The starting design was a 65-residue minibinder that laid two helices and the loop between them against a PepSY-like domain-containing protein from Pontibacter sp. 172403-2. All structures and effects described here were computed, with each design judged at its predicted interface, and none was measured.

Target: MSVSFTSCQGEDVAPQDVPSVVTNTLMSAFPNATDLDWEKKNGSYEADFDIDTVDYEALLDASGKMLQVKHEITEVQLPETVKNTISQNYKDTRIDDAEMVEKGSDKYYQVELESSGPDQKLVFSADGVVQTDISYWD

Starting binder: GKYSHLTPAEQRFVLKEEYKARRKEFLLRNGLPYSGAEAESPEVQAVRRAMHFLRKAKVREVRAQ

Structure prediction before any mutation:
């Protein structure tokens, strides 16, 4: 049992237990959100929802500040810079999953690469630079 | 059930991974591209939409336990 290193994975939270300022911020930003679920994560709140058929996630603090938002994208929607880095530096891989992450005014691209070895989960800047100091948001 | 020993967060994560695998298997079994520019075709995108809806329904089913 690896309890000593297990971080809190989040806990389902009923909509009525989410602070109203948090819910209000989310619904103002995403009025068409459907299939909304909430988790409490280390004093913050993570929403999982759909816009049309696109998976979205948002992380808000208890004061209602939007900390980061991501949604799934297709391979074609990745910046050419990111695709170029993958083709040059990660040969013999396939893009298995891609997401665009916004943190304030910054954009990052999360990519899961499939290969013959272990899958790789990478974070790229919009300029196609691998970010080693930013954790992959699962 | 199969998912009853998992937390709600773990259930969502596991189901996401399972349905990504089901989508890949379905596409490959039917000779359809799973990645790349060819996977942007209307046929492959329809499979992706179908798997998305099936996963969401499964999450609701599991949560109703």
């Amino acid at each position: 049992m690896s309890v000593s290193f297990t971080s809190c994975q989040g806990e389902d939270v009923a909509p009525q237990d989410v602070p109203s300022v948090v819910t209000n911020t989310l619904m103002s930003a995403f009025p068409n959100a459907t299939d909304l679920d909430w988790e409490k994560k280390n004093g913050s709140y993570e929403a999982d929802f759909d816009i049309d058929t696109v998976d979205y996630e948002a992380l808000l603090d208890a004061s209602g500040k939007m900390l980061q938002v991501k949604h799934e994208i297709t391979e074609v929607q990745l910046p050419e810079t990111v695709k170029n880095t993958i083709s040059q530096n990660y040969k013999d891989t396939r893009i298995d999953d891609a997401e665009m992450v916004e943190k304030g005014s910054d954009k990052y691209y999360q990519v899961e690469l499939e290969s013959s070895g272990p899958d790789q989960k990478l974070v790229f800047s919009a300029d196609g630079v691998v970010q080693t100091d930013i954790s992959y948001w699962d | 059930g199969k998912y009853s020993h998992l937390t709600p967060a773990e259930q969502r994560f596991v189901l996401k991974e399972e349905y990504k695998a089901r989508r890949k298997e379905f596409l490959l079994r039917n000779g359809l591209p799973y990645s790349g520019a060819e996977a942007e075709s209307p046929e492959v995108q329809a499979v992706r939409r179908a798997m998305h809806f099936l996963r969401k329904a499964k999450v609701r089913e599991v949560r109703a336990q």

The site was mostly β-strand and rich in acidic side chains. From the binder's first helix, Arg12, Lys16, Lys20 and Lys24 formed salt bridges to target Glu39, Glu57, Asp97, Glu112 and Glu114. In the loop, the backbone of Gly36 hydrogen-bonded to target Glu75. From the second helix, Arg55, Lys56, Arg60 and Arg63 paired with target Asp35, Asp37, Asp48, Asp50 and Asp55. Each mutant was compared with the parent, the best design up to that point, beginning with this one.

The first mutant, Ala9→Glu with Glu40→Arg and Arg49→His, was predicted to weaken binding sharply. It could not be placed reliably on the target. In the parent, Ala9 rested against target Glu39, Glu40 hydrogen-bonded to target Thr74, and Arg49 grazed target Thr53. A carboxylate beside Glu39 might have been repelled, but the substitutions could not be separated.

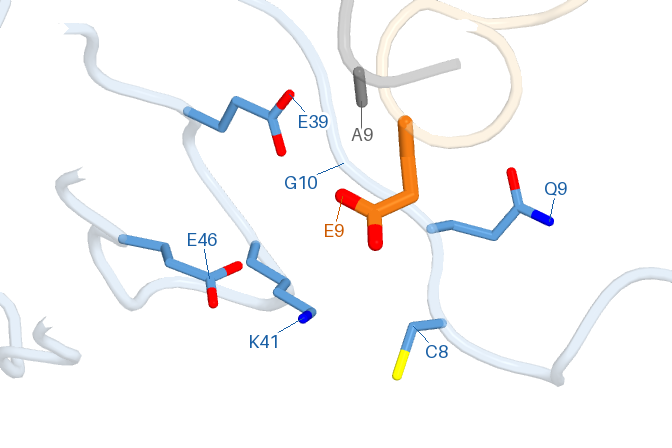
Ala9→Glu near target Gln9, Glu39 and Lys41, with the old side chain gray, the new one orange and target residues blue. Each close-up shows one of several predicted models, with close polar atoms joined by dashes; some don't hold up in repeat predictions, and the text doesn't count them.

Lys24→Met with Arg63→Lys also weakened predicted binding greatly, leaving no dependable model of the complex. The original residues had bridged to target Glu114 and Asp37, respectively. Lysine preserved the charge at 63, whereas methionine removed it at 24, making the latter a plausible cause.

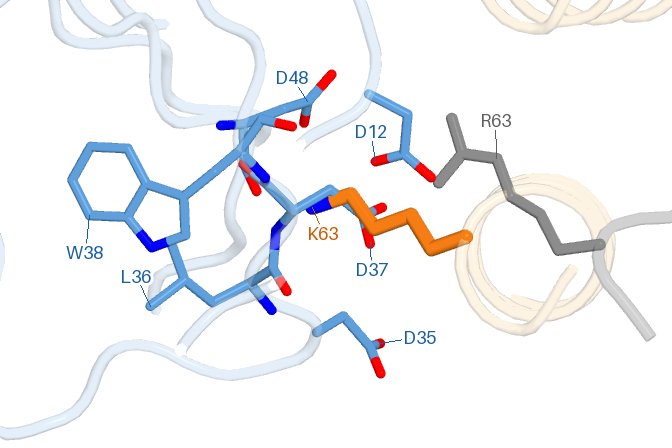
Arg63→Lys, overlaid on the parent's pose, near target Asp35, Asp37 and Trp38.

Ala9→Leu, Phe13→Asp and Ala37→Thr together were predicted to weaken binding. The mutant's position on the target was uncertain. Phe13 and Ala37 had only brushed target Asp138 and Val76, while Ala9 sat against target Glu39, where leucine may have been too bulky.

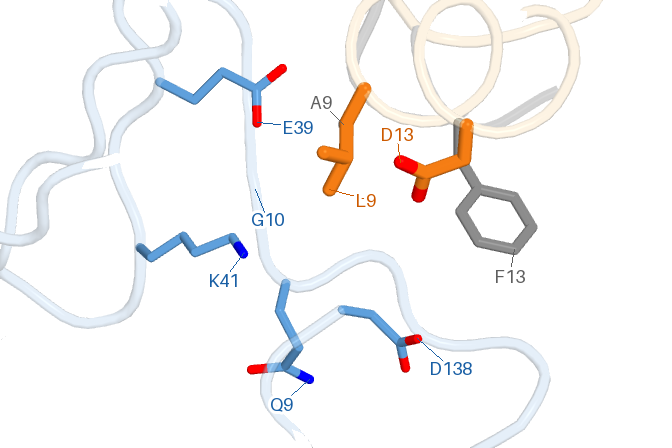
Ala9→Leu and Phe13→Asp near target Glu39, Lys41 and Asp138.

Arg63→Gln alone was predicted to strengthen binding. The second helix gave up its salt bridge to target Asp37, and the glutamine found no steady partner in this model. Elsewhere, binder Ala9 gained a backbone hydrogen bond to target Asp12, and Lys16 settled against target Asp55. The benefit may therefore have come from a small adjustment of the whole interface. This mutant became the parent.

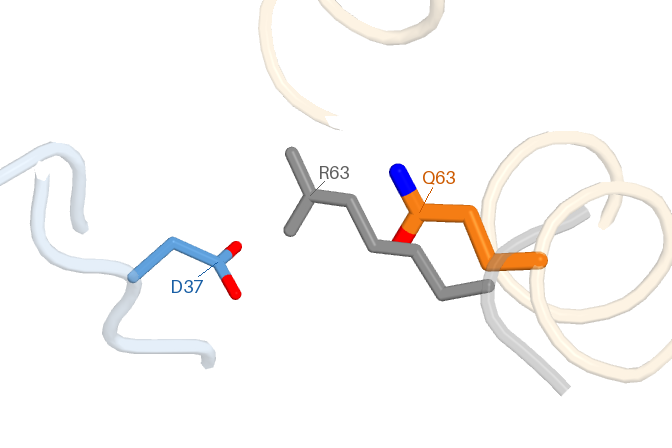
Arg63→Gln beside target Asp37.

Combining Pro8→Ser with Arg12→His weakened predicted binding. Ser8 made a backbone hydrogen bond to target Asp12, which proline had simply leaned on. Arg12, however, had formed salt bridges to target Asp12, Asp37 and Glu39, whereas histidine hydrogen-bonded to Asp37 and touched target Asp48. Shorter and mostly uncharged, it probably suited this acidic cluster less well.

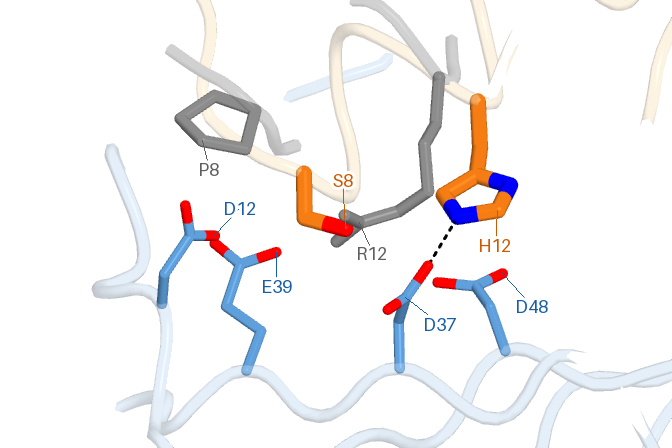
Arg12→His and Pro8→Ser with target Asp12, Asp37, Glu39 and Asp48.

For Arg12→Lys, Gly36→Arg and Lys56→Tyr, the prediction was much weaker binding. No trustworthy pose emerged. The substitutions disturbed Arg12 in its acidic cluster, Gly36 at its backbone bond to target Glu75, and Lys56, which had bridged to target Asp35, Asp50 and Asp55. Any of them could have contributed.

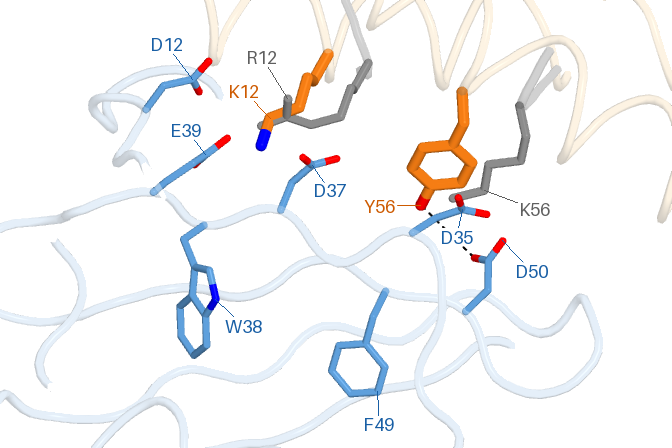
Arg12→Lys and Lys56→Tyr near target Asp12, Asp35, Asp37, Glu39 and Asp50.

Pro8→Arg, Glu40→Asp and Arg49→Lys were together predicted to strengthen binding. Arg8 stayed against target Asp12, added a backbone hydrogen bond to it and formed a salt bridge to target Asp37, while binder Arg12 lost its bridges to target Asp12 and Glu39. In the loop, the shorter Asp40 traded a hydrogen bond to target Thr74 for one to the backbone of target Val76. Lys49 lay more fully against target Thr53 than arginine had. No single substitution could be credited, and all three passed into the new parent.

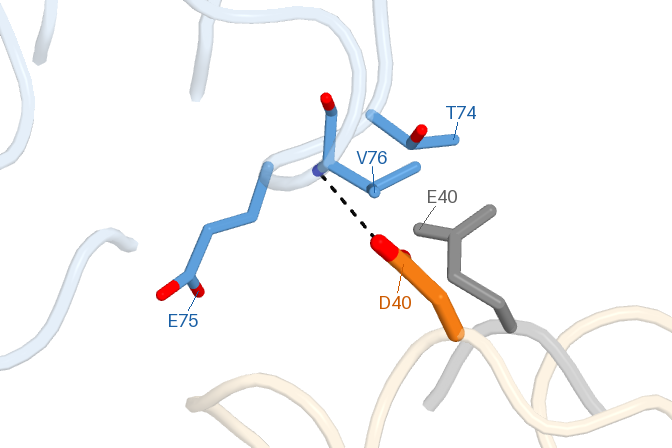
Glu40→Asp beside target Thr74, Glu75 and Val76.

The mutant carrying Ala37→Pro, His52→Phe and Arg55→Tyr was expected to bind more weakly. Phe52 covered target Asp50 and Thr53 through Asp55, but could not reproduce histidine's hydrogen bonds to Asp50 and the Thr53 backbone. Tyr55 reduced a salt bridge with target Asp55 to a hydrogen bond, and Pro37 remained peripheral. Aromatic contact seemed a poor replacement for polar pairing here.

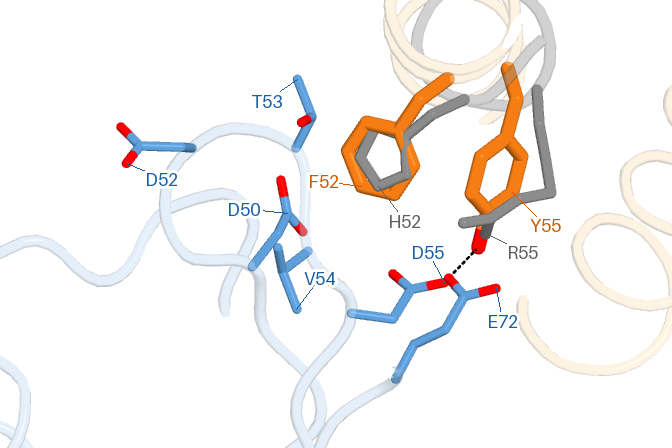
His52→Phe and Arg55→Tyr with target Asp50, Thr53, Val54 and Asp55.

Arg12→Ile with Phe13→Tyr and Arg60→Asn was likewise predicted to weaken binding. Isoleucine still touched target Asp37 but lost the salt bridges to it and to target Asp48. Asn60 gave up the bridge to target Asp35, and Tyr13 no longer rested on target Phe5. New bridges from binder Lys16 to target Asp48 and Glu57 apparently did not compensate.

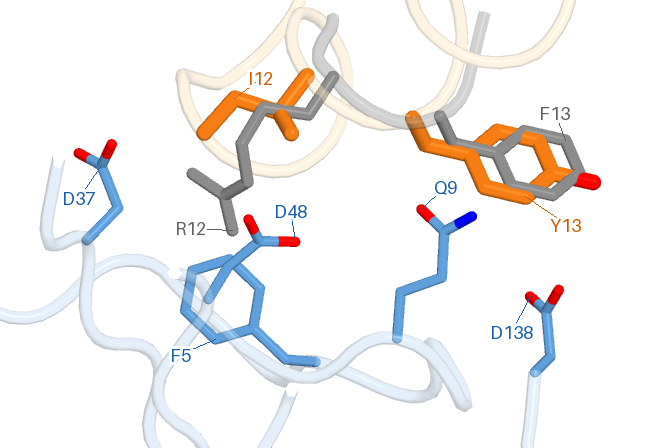
Arg12→Ile and Phe13→Tyr near target Phe5, Gln9, Asp37, Asp48 and Asp138.

Arg12→Lys, Tyr34→Glu and Gly36→Ala caused a large drop in predicted binding. Lysine retained arginine's bridges to target Asp37 and Asp48, which pointed toward the loop as the cause. Glu34 put a negative charge where tyrosine had skimmed target Glu114, and it made no lasting contact. Ala36 lost the backbone bond to target Glu75, perhaps because the loop needed glycine's flexibility.

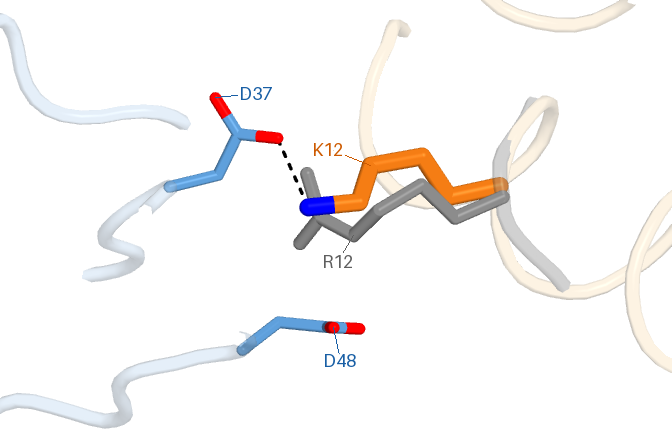
Arg12→Lys with target Asp37 and Asp48.

With Lys24→Tyr and Arg60→Phe, binding was predicted to weaken substantially. The binder's placement became unreliable. Both substitutions put neutral rings in place of positive side chains, which had paired with target Glu114 and Asp35, respectively, so lost charge pairing was a likely explanation.

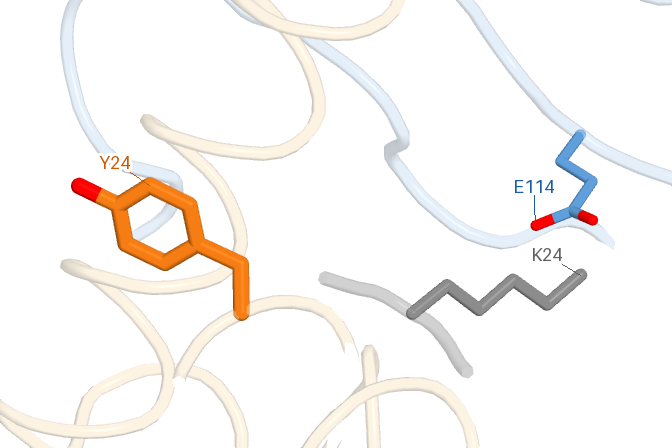
Lys24→Tyr, superimposed on the parent's pose, near target Glu114.

Thr7→Val with Ser35→Ala was also predicted to weaken binding severely, and gave no credible pose. Thr7 had been at the fringe of target Asp12, and Ser35 at the fringe of target Glu75, Arg94 and Ile95. Such light contacts did not explain the loss, although the missing hydroxyls might have stabilized the binder's own backbone.

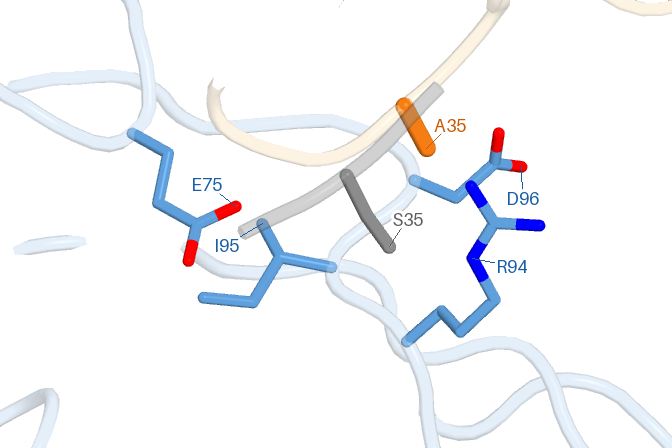
Ser35→Ala near target Glu75, Arg94, Ile95 and Asp96.

Arg23→Asn, Tyr34→Leu and Arg55→Leu left predicted binding far weaker. Leu34 nestled against target Arg94, but Asn23 lost a faint contact with target Asp96, and Leu55 abandoned the salt bridge to target Asp55. Binder Lys20 also lost its bridge to target Asp97. Removing two positive charges probably mattered against this acidic surface.

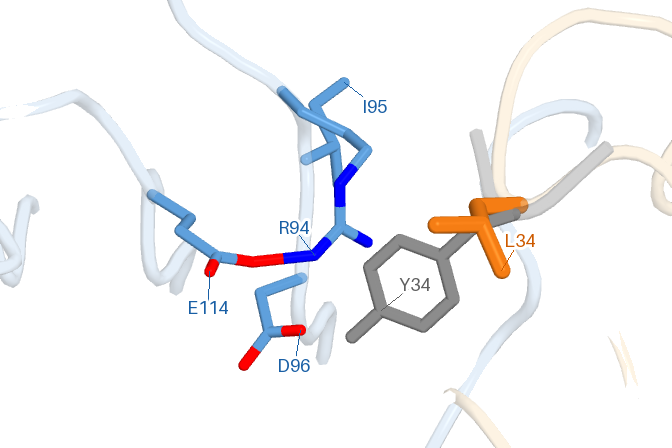
Tyr34→Leu near target Arg94, Ile95, Asp96 and Glu114.

Tyr34→Val on its own left predicted binding essentially unchanged, and the parent was retained. Like leucine, valine lay against target Arg94. The aromatic ring thus seemed dispensable, which supported the inference that the arginine substitutions had hurt the preceding mutant.

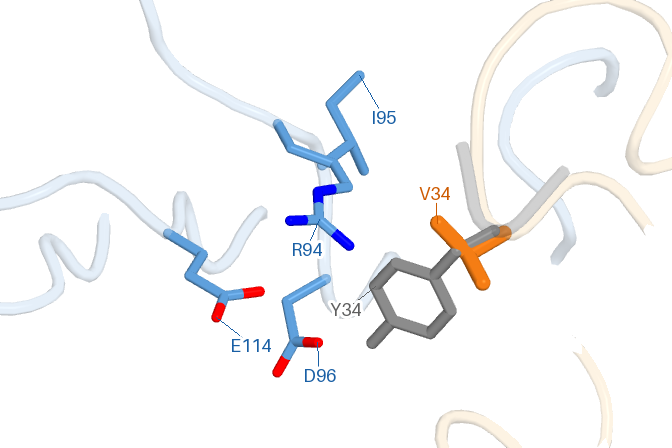
Tyr34→Val near target Arg94, Ile95, Asp96 and Glu114.

Arg8→Phe, Lys49→Tyr and Arg55→Ile were predicted to weaken binding markedly. No convincing arrangement with the target was found. The substitutions removed the charges that had paired Arg8 with target Asp37 and Arg55 with target Asp55, and put a ring where Lys49 had met target Thr53. Hydrophobic side chains again appeared ill suited to positions facing carboxylates.

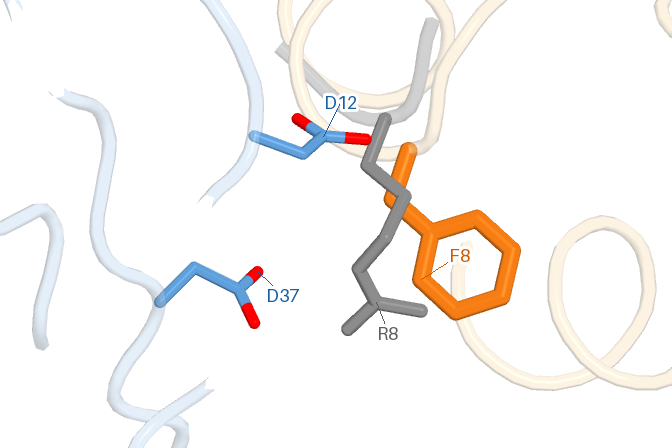
Arg8→Phe near target Asp12 and Asp37.

Pairing Phe13→Asp with Phe53→Ile was predicted to strengthen binding. Asp13 lost the contact with target Phe5 without finding another, while Ile53 lay against target Thr53 as phenylalanine had. Binder Lys16 took over target Asp97 from Lys20, which moved against target Asp96, and Ala9 returned to target Glu39. These contacts did not clearly explain the gain. Phe13→Asp had earlier appeared in a mutant predicted to be weaker, so its own contribution remained uncertain. Both substitutions were carried into the new parent.

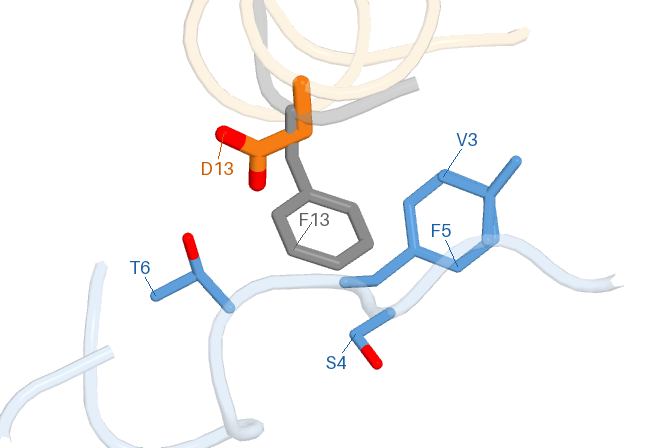
Phe13→Asp near target Val3, Ser4, Phe5 and Thr6.

Ser4→Ala made no appreciable difference to predicted binding and was not kept. Neither residue at this position near the binder's N-terminus engaged the target steadily, although binder Lys16 picked up a salt bridge to target Glu72.

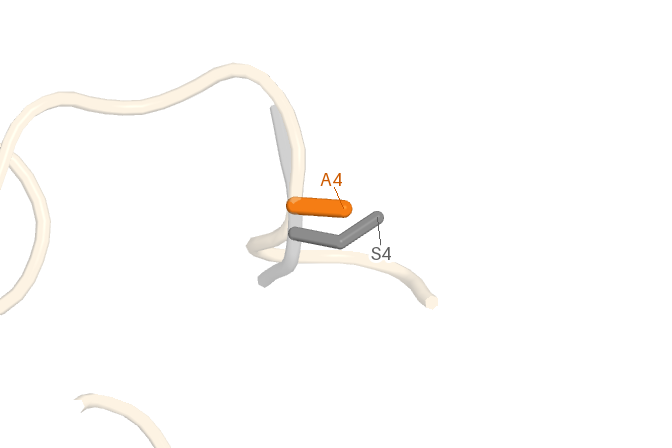
Ser4→Ala, with no target residue close enough to be drawn.

Asp13→Arg with Gln63→Leu was predicted to leave binding about the same, so the parent stood. Position 13 lacked a steady partner with either charge. Gln63 had by now formed a hydrogen bond to target Asp37, which leucine only grazed, while binder Lys56 gained a bridge to target Asp50. Both substituted positions appeared tolerant.

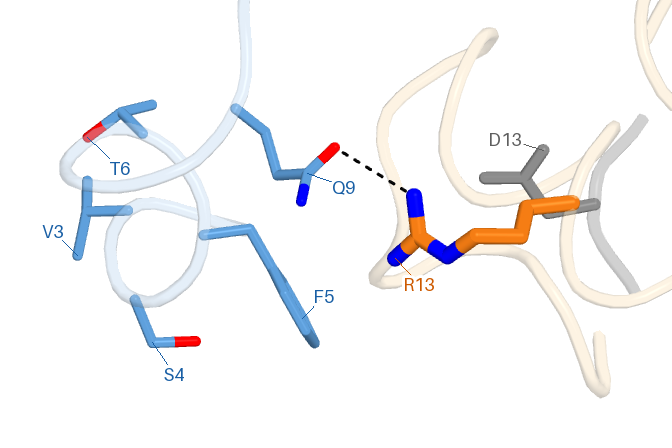
Asp13→Arg near target Ser4, Phe5, Thr6 and Gln9.

The best design overall carried Pro8→Arg, Phe13→Asp, Glu40→Asp, Arg49→Lys, Phe53→Ile and Arg63→Gln. It was predicted to bind far more strongly than the start, and its interface was modelled with confidence.

Final binder: GKYSHLTRAEQRDVLKEEYKARRKEFLLRNGLPYSGAEADSPEVQAVRKAMHILRKAKVREVQAQ

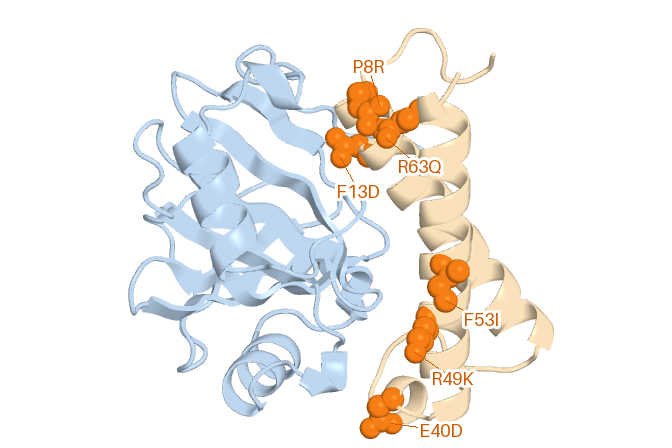
The final complex, with the target pale blue, the binder pale orange and side chains differing from the start shown as orange spheres.

The predictions favored long, positive side chains facing the target's carboxylates. On the binder's first helix, these were Arg8 and Arg12 at target Asp37 and Asp48, Lys16 and Lys20 at target Asp97 and Asp96, and Lys24 at target Glu114. On the second, Arg48 met target Glu72, Arg55 and Lys56 met target Asp55, and Arg60 met target Asp35. Favored designs also kept a small Ala9, a hydrogen-bonding His52 at target Asp50 and Thr53, and Lys49 and Ile53 against that threonine. In the binder's loop, they held Ser35, Gly36 for the backbone bond to target Glu75, and Asp40 beside target Val76.

The predictions argued against enlarging binder Ala9 or Gly36, and against neutral or hydrophobic replacements at 12, 24, 55, 56 and 60, though all of this evidence came from combined substitutions. Binder positions 4 and 13 tolerated change, and 34 accepted valine. Positive charge was not favored everywhere: at binder position 63, neutral glutamine was predicted to bind better than an arginine that made a salt bridge.